Scientist: The target is a Lon proteolytic domain-containing protein from Nitrospira: MSAQVPRWNSLAAVMLCGALLGPMPVAEGSIGAPLVRHERLIPILGVTLSDSGPVGVVTRVTLRFEERADRSGLMVQFPSGGGKFSPKAQTSVQQAIYRAARAARLSPDSWTVRLAAPHDVTVYGDSLSAMIGLSVIAFAKNDPILEDRIITGGIAPDGHISKAGGLSLKLAAAHEAHIRRVLVPDEFDPAEADWQTPFLMHVSPVGSVQQAYQALTGNALN

The starting minibinder is: SLEDLLDALEEFLEELEDDDDDDDDDDKEFIEIIKDLIDMLKKIIKRLDKGKDPGPPRPLIFMDFDIARRLIRVLKVKGGGGFFSLFRRRPR

Predicted complex (target, then binder):
């Protein structure tokens, strides 16, 4: 007849469980922690209104990347921290992440991405999306984004870099913000031909997500 | 005046929302921009009516230059060019 479990076994199990529940100096980072986590301020190029008309602007958005243990699908979140992204901006970011991941031959199914606009800022439109999509891939691959580089444009379904307008205003703003290199779509509007390379800044045309990733990170996409 | 601009934008919004062709993404985005401008103007007018400093307006940042140009054209027609002073004006 099986007797009661010996008390030393129960106490040993409690002591072992207590030891596992004891000091948690690593618990904040370990319990429920994602496998890969990155957070960074990411510059984007835009146009805003001013009392003298349209002007270029460099806006910095907070991009957070977390790799989950499950494969429930890509999660892209836009936290309400006082700023917002329009529905079109949100959709374009989500699409760019999918398209960049496909080009990189990576599954985004374990990724949680959070993108936050600055307080009281509203962002409209889609030409931020190449910058964000490629930054997410850089985080997933643990590749650096080289300092003082920005891309303006989107990622088309076939992996080319989509056109972006307002290049002269955007380049002037990047120069005023001391950005050393701006990546622009290699398809351009001839009416944008009056943008000149500002002193001490490089303007690099890019035609594909592969070329853009190399220029942004110094590493091959795949 | 700001009240006249607000009235013009509210009327324009009704026209945009009544258009059967306003289902594409660019038209939906433009409607969103007009709604945000209306909301911002209402807040500014409310504070001015109370004798308060309205503070700096909410920055609107456009990734697309074409939509910014479309907005500028609408504001010039409806607001006569004075609207742009909202973005950098400070009480003295």
């Amino acid at each position: 007849m099986s007797a009661q479990v010996p008390r030393w076994n129960s106490l040993a199990a409690v002591m072992l469980c207590g030891a596992l529940l004891g000091p948690m100096p690593v618990a904040e980072g370990s319990i429920g922690a994602p496998l890969v986590r990155h957070e960074r301020l990411i510059p984007i190029l835009g146009v805003t209104l001013s009392d003298s008309g349209p002007v270029g602007v460099v806006t910095r958005v907070t991009l957070r990347f977390e790799e989950r243990a499950d494969r429930s699908g890509l999660m892209v979140q836009f936290p309400s921290g006082g700023g917002k992204f329009s529905p079109k901006a949100q959709t374009s970011v989500q699409q760019a992440i999918y398209r960049a991941a496909r080009a990189a031959r990576l599954s985004p199914d374990s990724w949680t991405v959070r993108l936050a606009a600055p307080h009281d800022v509203t962002v409209y439109g889609d030409s931020l999306s190449a910058m964000i999509g490629l930054s997410v891939i850089a985080f997933a691959k643990n590749d650096p984004i080289l300092e003082d580089r920005i891309i303006t444009g989107g990622i088309a379904p076939d992996g080319h870099i989509s056109k972006a307008g307002g290049l002269s205003l955007k380049l002037a703003a990047a120069h005023e913000a001391h950005i050393r290199r701006v990546l622009v779509p290699d398809e351009f509007d001839p009416a944008e031909a009056d943008w000149q390379t500002p002193f001490l800044m490089h303007v690099s045309p890019v035609g594909s997500v592969q070329q853009a990733y190399q220029a942004l990170t110094g590493n091959a996409l795949n | 005046s700001l009240e006249d601009l607000l009235d013009a934008l509210e009327e324009f919004l009704e026209e945009l929302e009544d258009d059967d062709d306003d289902d594409d993404d660019d038209d939906k985005e433009f409607i969103e921009i007009i709604k945000d401008l209306i909301d911002m103007l209402k807040k500014i007018i409310k504070r001015l009516d109370k004798g308060k400093d309205p503070g700096p307006p909410r920055p609107l940042i456009f990734m697309d230059f074409d939509i910014a140009r479309r907005l500028i054209r609408v504001l010039k027609v409806k607001g006569g060019g004075g609207f742009f002073s909202l973005f950098r004006r400070r009480p003295r």

Every structure and outcome here is a computed prediction, and no binding has been measured.

What happens with E29H/L60E/F62Y/M63R in the binder?

Colleague: Binder E29 hydrogen-bonds to target S86 and G125, strand residues L60 and F62 rest against target Y124, and M63 nestles among target I44, L45, V123 and L128. The variant is predicted to bind far worse. No reliable pose emerges, perhaps because new charges land on largely nonpolar surfaces. The starting design remains the baseline.

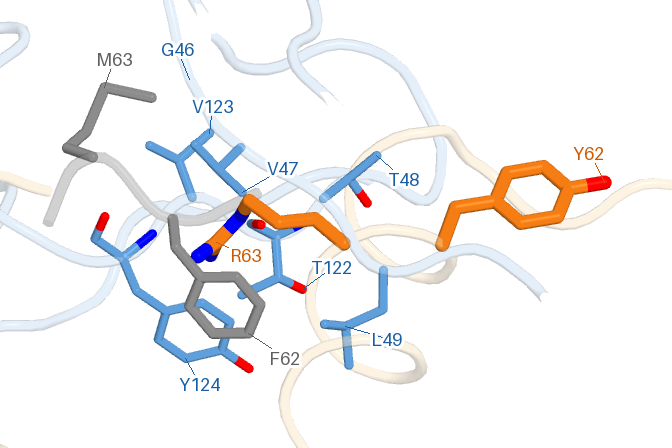
Binder M63R and F62Y overlaid on the earlier pose near target V47, L49 and Y124, with old side chains gray, new ones orange and target residues blue. Here and below, any dashes link polar atoms that lie close in one sampled model; the description keeps to bonds found in a majority of the models.

Scientist: How about I33M/L60T/I61F/M63T?

Colleague: Binder I33 and L60 touch target Y124, while I61 and M63 bond to its backbone and face nonpolar target residues such as V57 and L45. This ranks about level, so the baseline stays. The strand appears to slip by one residue: T60 now pairs with target D120 and T122, and T63 with target V47. Substitute backbone bonds may preserve the fit.

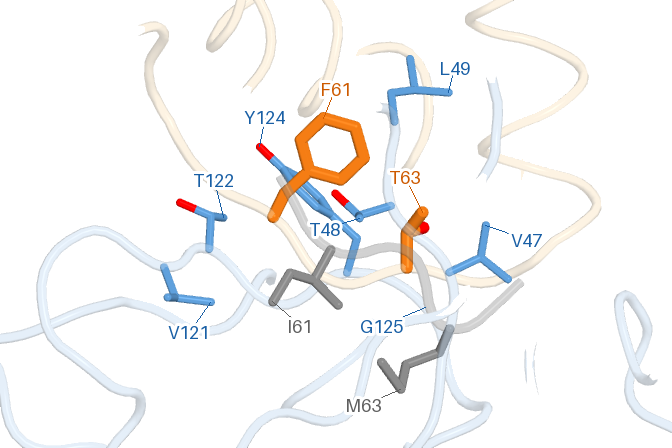
Binder M63T and I61F beside target V47, T48, L49 and Y124.

Scientist: And I33R/R58G/D64A/F84W?

Colleague: Binder I33 leans on target Y124, and R58 forms a salt bridge with target D120. Binder D64 has no lasting contact, and F84 grazes target S50 and D51. Predicted affinity decreases sharply, with no dependable pose. Glycine cannot supply the salt bridge, though any of the replacements could contribute.

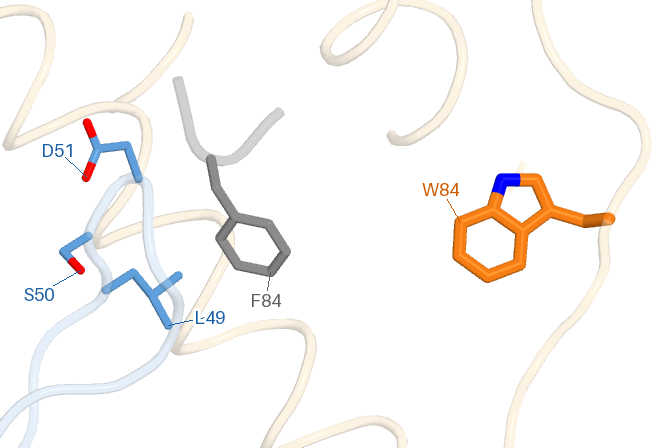
Binder F84W overlaid on the earlier pose near target L49, S50 and D51.

Scientist: What does E29N/E32R/R58E/F84Y do?

Colleague: In helix 2, binder E29 bonds to target S86 and G125, and E32 touches target P87. Binder R58 and F84 lie by target D120 and D51, respectively. The variant underperforms badly in silico. N29 loses the hydrogen bonds, and E58 puts a negative charge beside target D120, probably turning attraction into repulsion.

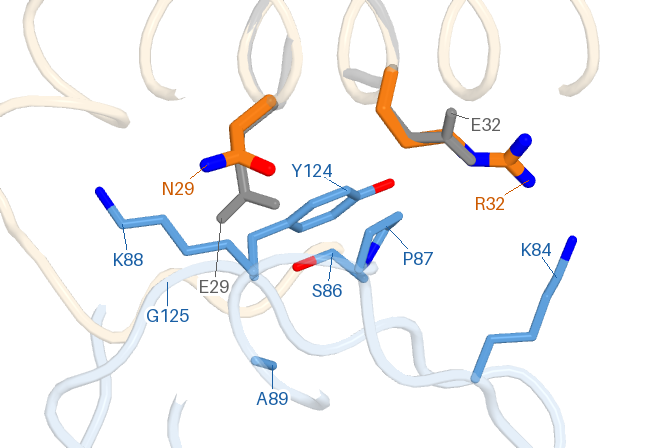
Binder E29N and E32R near target S86, P87, K88 and Y124.

Scientist: What about P59K/I61V/K76R/S85D?

Colleague: Binder P59 and I61 both touch target V121 and pair with the backbone of target T122; K76 and S85 have no regular partners. This is predicted to bind better and becomes the baseline. K59 reaches target T48 and adds a backbone bond to target D120, while V61 still meets target V57. Lysine has the backbone NH that proline lacks, which plausibly improves strand pairing, but its effect isn't isolated.

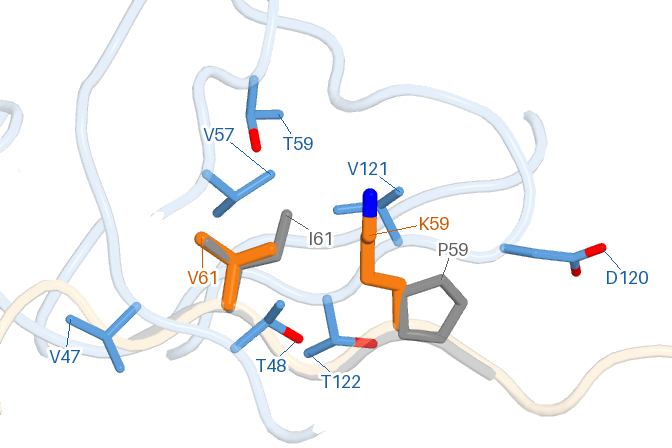
Binder I61V and P59K with target T48, V57, D120 and T122.

Scientist: On that baseline, how does E29P/R58L/L71N/F87E fare?

Colleague: Binder E29 and R58 make polar bonds to target S86 and D120, respectively, while L71 brushes target L49 and F87 rests on it. The variant ranks far lower and has no trustworthy pose. Proline could disrupt helix 2, and leucine cannot make arginine's side-chain bonds.

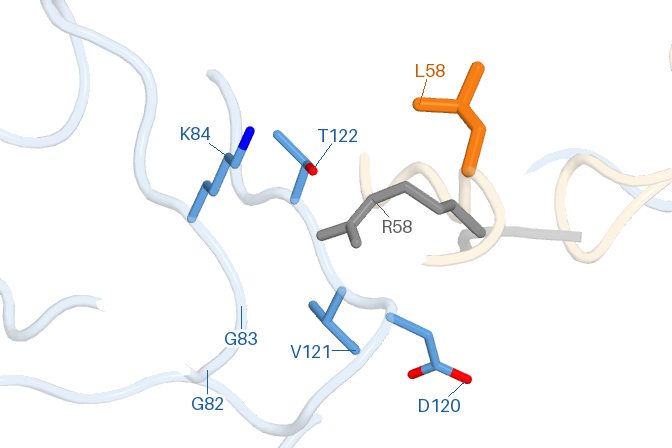
Binder R58L near target G82, D120 and T122.

Scientist: Take D26Q/I33K/D36I/R58N.

Colleague: Binder D26, D36 and R58 form salt bridges with target K88, K84 and D120, respectively, and I33 sits against target Y124. By the score, this is greatly inferior. The model finds no convincing placement, possibly because three charge pairs disappear together.

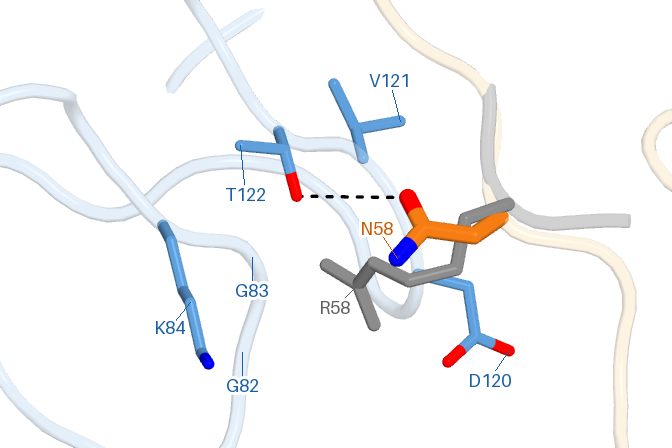
Binder R58N beside target G82, K84 and D120.

Scientist: And D26T/E29L/F62I/M63Q?

Colleague: Binder D26 and E29 engage target K88 and S86, F62 touches target L49 and Y124, and M63 lies against target L45 and L128. Predicted affinity decreases a great deal. T26 and L29 lose their polar bonds, and I62 no longer reaches target Y124. Q63 gains hydrogen bonds to target L45, S127 and L128, which apparently don't make up for the losses.

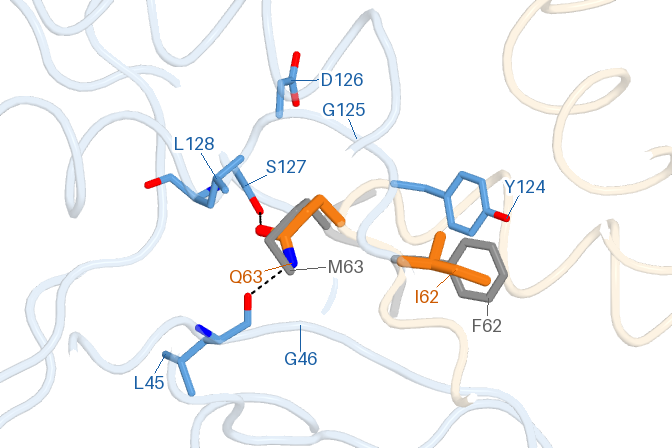
Binder M63Q and F62I near target L45, Y124, S127 and L128.

Scientist: What comes of E29L/D36F/M63R/F65M?

Colleague: Binder E29 bonds to target S86, D36 to target K84 and Y124, and M63 to the backbone of target K170. F65 covers target V47, P54 and L169. It is predicted to bind much worse, and its placement is uncertain. Polar bonds are given up, and arginine may be too long and charged for the niche near target K170.

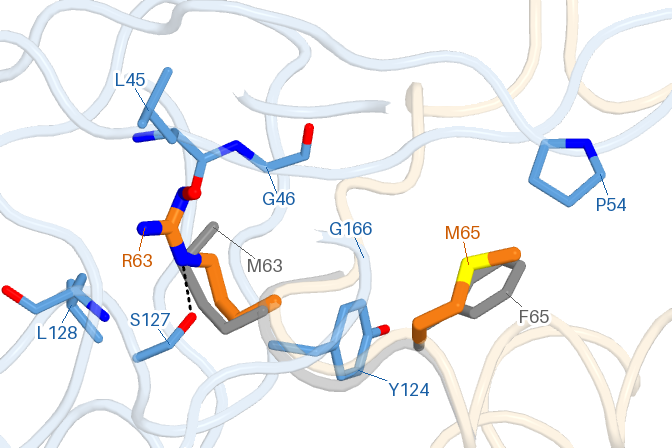
Binder M63R and F65M among target L45, P54, S127 and L128.

Scientist: How does D26E/E32R/R58K/F87I compare?

Colleague: Binder D26 pairs with target K88, E32 touches target P87, R58 bridges to target D120, and F87 meets target L49 and S50. Predicted affinity is essentially unchanged, and the baseline holds. E26 and R32 make only glancing contacts, I87 keeps target L49, and K58 stays against target D120 without a salt bridge. A positive charge there may be enough.

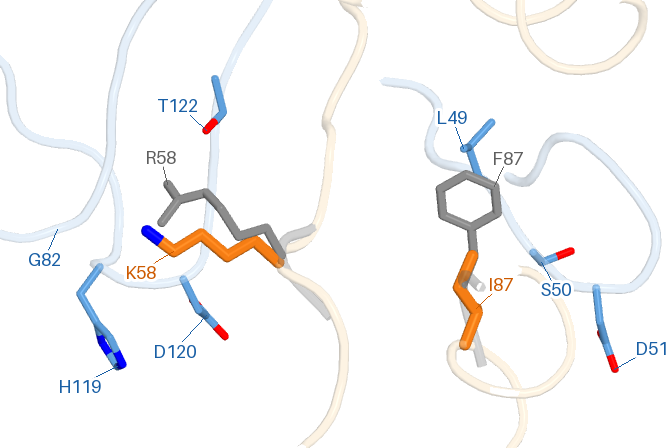
Binder R58K and F87I with target L49, S50, D120 and T122.

Scientist: What about I33M/L60K/F62L?

Colleague: All three binder residues touch target Y124, and the backbones of L60 and F62 bond to target T48 and V47. The variant ranks much lower. The pose shifts, with K60 pairing with target D120 and T122, L62 turning toward target V57, and binder R58 losing several contacts. The earlier strand slip was tolerated, so slipping alone doesn't explain this.

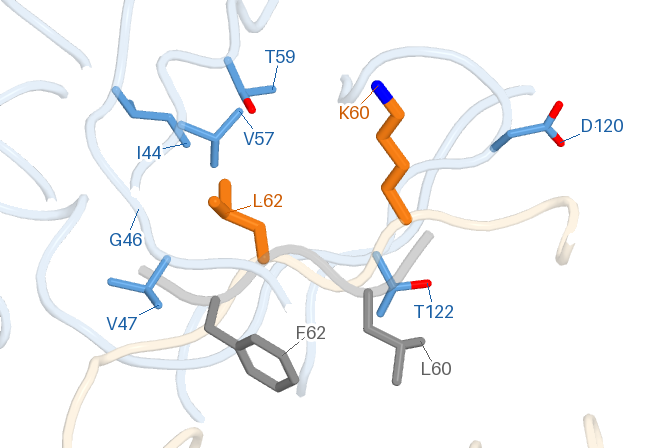
Binder F62L and L60K near target V57, D120 and T122, with the old binder overlaid on the new pose.

Scientist: And K59N/V61L/L71F/F87M?

Colleague: Binder K59 touches target T48 and V121, V61 meets target V57, and L71 and F87 lie by target L49. This underperforms in silico. N59 keeps its backbone bonds but loses target T48, and L61 trades target V57 for neighbors including G46 and T59. Leucine may suit this strand less well than valine or isoleucine, which branch near the backbone.

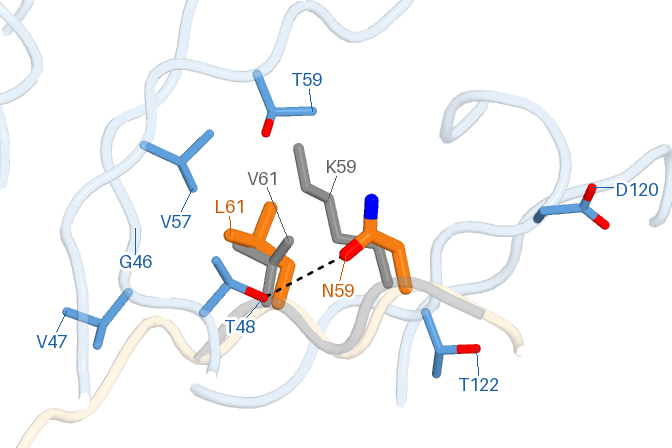
Binder V61L and K59N beside target T48, V57, T59 and T122.

Scientist: Consider I33W/V61L/F62N.

Colleague: Binder I33 and F62 both contact target Y124, and V61 and F62 pair with the target's strands. It is far inferior by the score. W33 reaches target L49 as well as Y124, but L61 and N62 keep only faint contacts, and binder R58 loses its salt bridge. Weakened strand pairing is a likely cause.

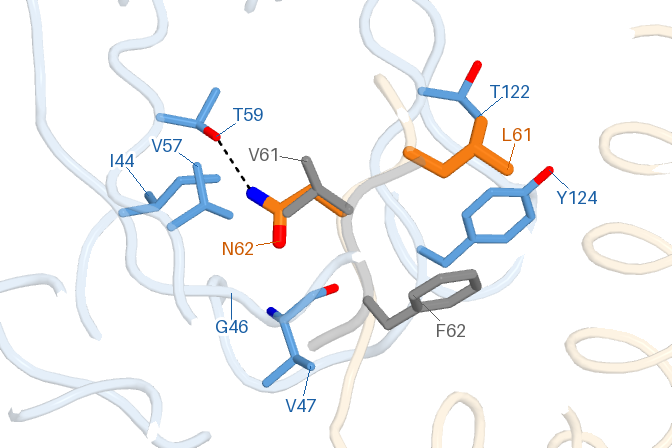
Binder V61L and F62N near target V47, V57, T122 and Y124.

Scientist: What does M63A/G82E/F84L give?

Colleague: Binder M63 reaches target I44, L45, V123 and L128. In helix 4, G82 has no consistent contact, and F84 touches target L49, D51 and G53. The variant outperforms the baseline in silico and takes its place. A63 gives up the deeper contacts but keeps backbone bonds to target Y124 and K170, and binder D64 gains a salt bridge with target K88. L84 retains target L49, while E82 stays unengaged. Alanine may let the loop settle closer, though the three replacements aren't separated.

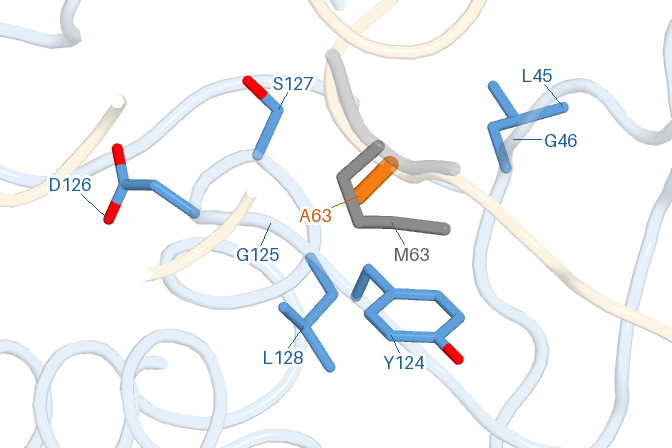
Binder M63A with target Y124, G125, S127 and L128.

Scientist: From there, what about V61L/F62L/D64S?

Colleague: Binder V61 touches target V57, T59 and V123, and F62 meets target V47, L49 and Y124. D64 bonds to target K88, D126 and S127. Predicted affinity decreases steeply, leaving no credible pose. Reshaping the strand's side chains while removing the neighboring salt bridge probably undermines the center of the interface.

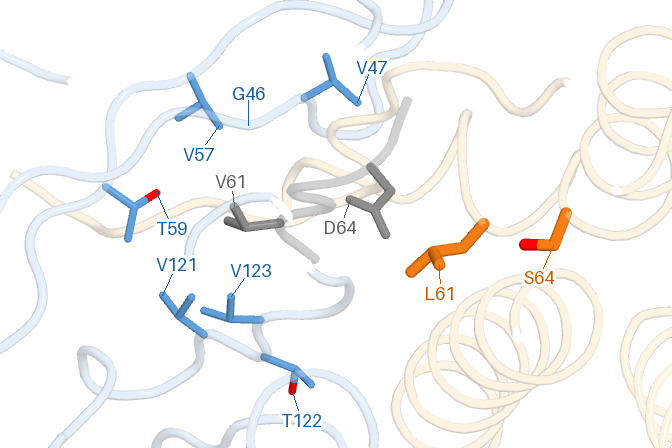
Binder V61L and D64S overlaid on the earlier pose near target V47, V57, T59 and V123.

Scientist: How about E32T/K50A/I72E?

Colleague: Binder E32 touches target P87, K50 has no steady partner, and I72 covers target L49, G53 and P54. The ranking hardly moves, so the baseline stands. T32 only skims target P87, E72 keeps just target P54, and binder D36 loses its salt bridge with target K84. These contacts seem to have some slack.

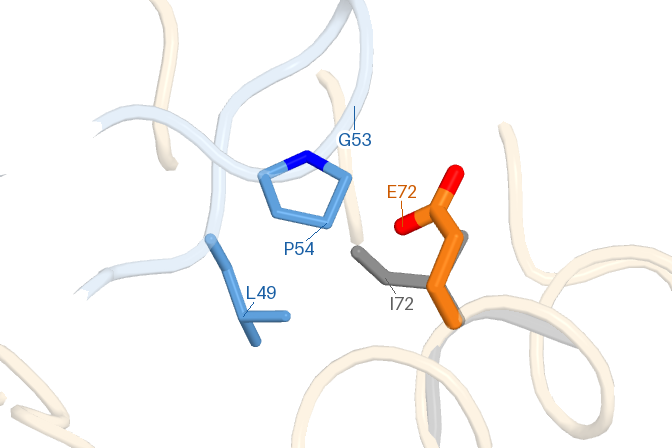
Binder I72E beside target L49, G53 and P54.

Scientist: And D20A/I44V/K50A?

Colleague: Binder D20 is in a loop, I44 and K50 are in helix 2, and none regularly touches the target. It is predicted to bind about equally well and isn't adopted. The new residues also stay clear of the target, which likely explains that.

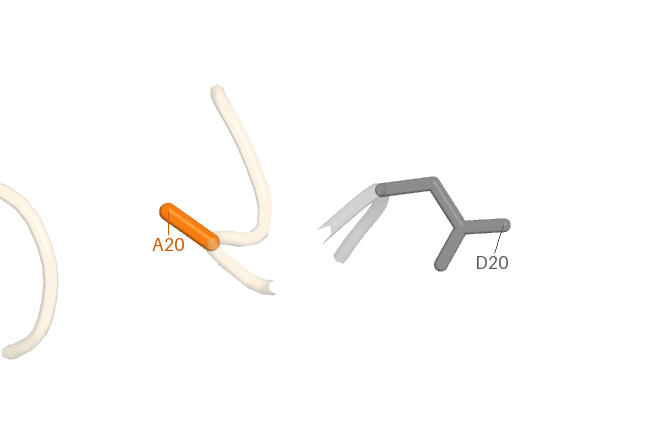
Binder D20A, with the old binder overlaid on the new pose and no target residue near enough to draw.

Scientist: What happens with I33M/L60T/F87M?

Colleague: Binder I33 and L60 rest on target Y124, and F87 on target L49 and S50. The variant underperforms by a wide margin in silico. The new residues keep most of those contacts, though M87 loses target S50 and binder R58 loses its salt bridge. The contacts don't explain so large a drop, especially as I33M and L60T were tolerated earlier in a different combination.

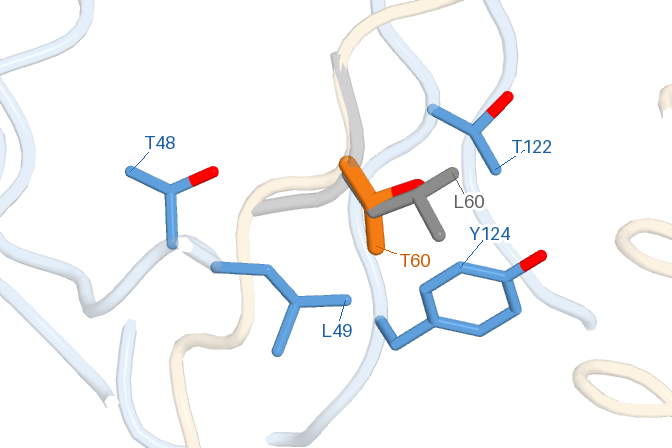
Binder L60T near target T48, L49, T122 and Y124.

Scientist: Which design is best overall?

Colleague: The one combining P59K/I61V/K76R/S85D with M63A/G82E/F84L. It ranks far higher than the start and has a confidently predicted interface: SLEDLLDALEEFLEELEDDDDDDDDDDKEFIEIIKDLIDMLKKIIKRLDKGKDPGPPRKLVFADFDIARRLIRVLRVKGGGEFLDLFRRRPR

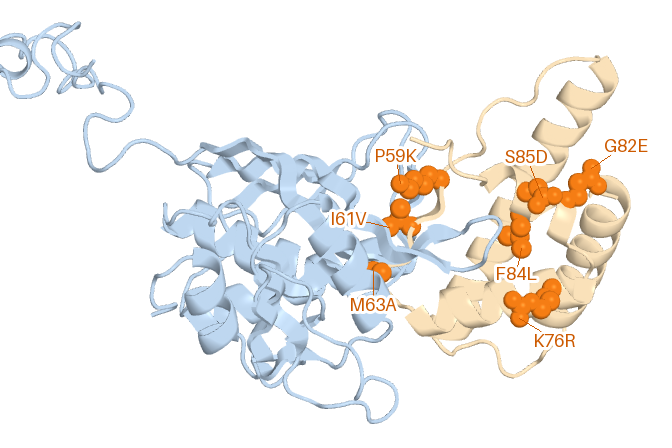
The final complex, with the target pale blue, the binder pale orange and side chains that differ from the start as orange spheres.

Scientist: So what does this target want from a binder?

Colleague: The predictions favor a binder strand at positions 59 to 62 that pairs with target D120, T122 and Y124 on one side and V47 and T48 on the other. The best design has lysine at 59, leucine at 60, valine at 61 and phenylalanine at 62, then a small alanine at 63 and an aspartate at 64 facing target K88.

Around that strand, they favor a positive residue at binder 58 beside target D120, and glutamate at 29 for target S86 and G125. Nonpolar binder I33 covers target Y124, while F65, L84 and F87 cover the patch around target V47, L49 and P54. Binder D26 and D36 complement the target's lysines, though their salt bridges seem dispensable, and positions 32 and 72 tolerate some change.

Every variant that replaced binder E29 or F62, removed the positive charge at 58, or put leucine at 61 or arginine or glutamine at 63 ranked lower. Those are the changes to avoid, bearing in mind that each came with other replacements.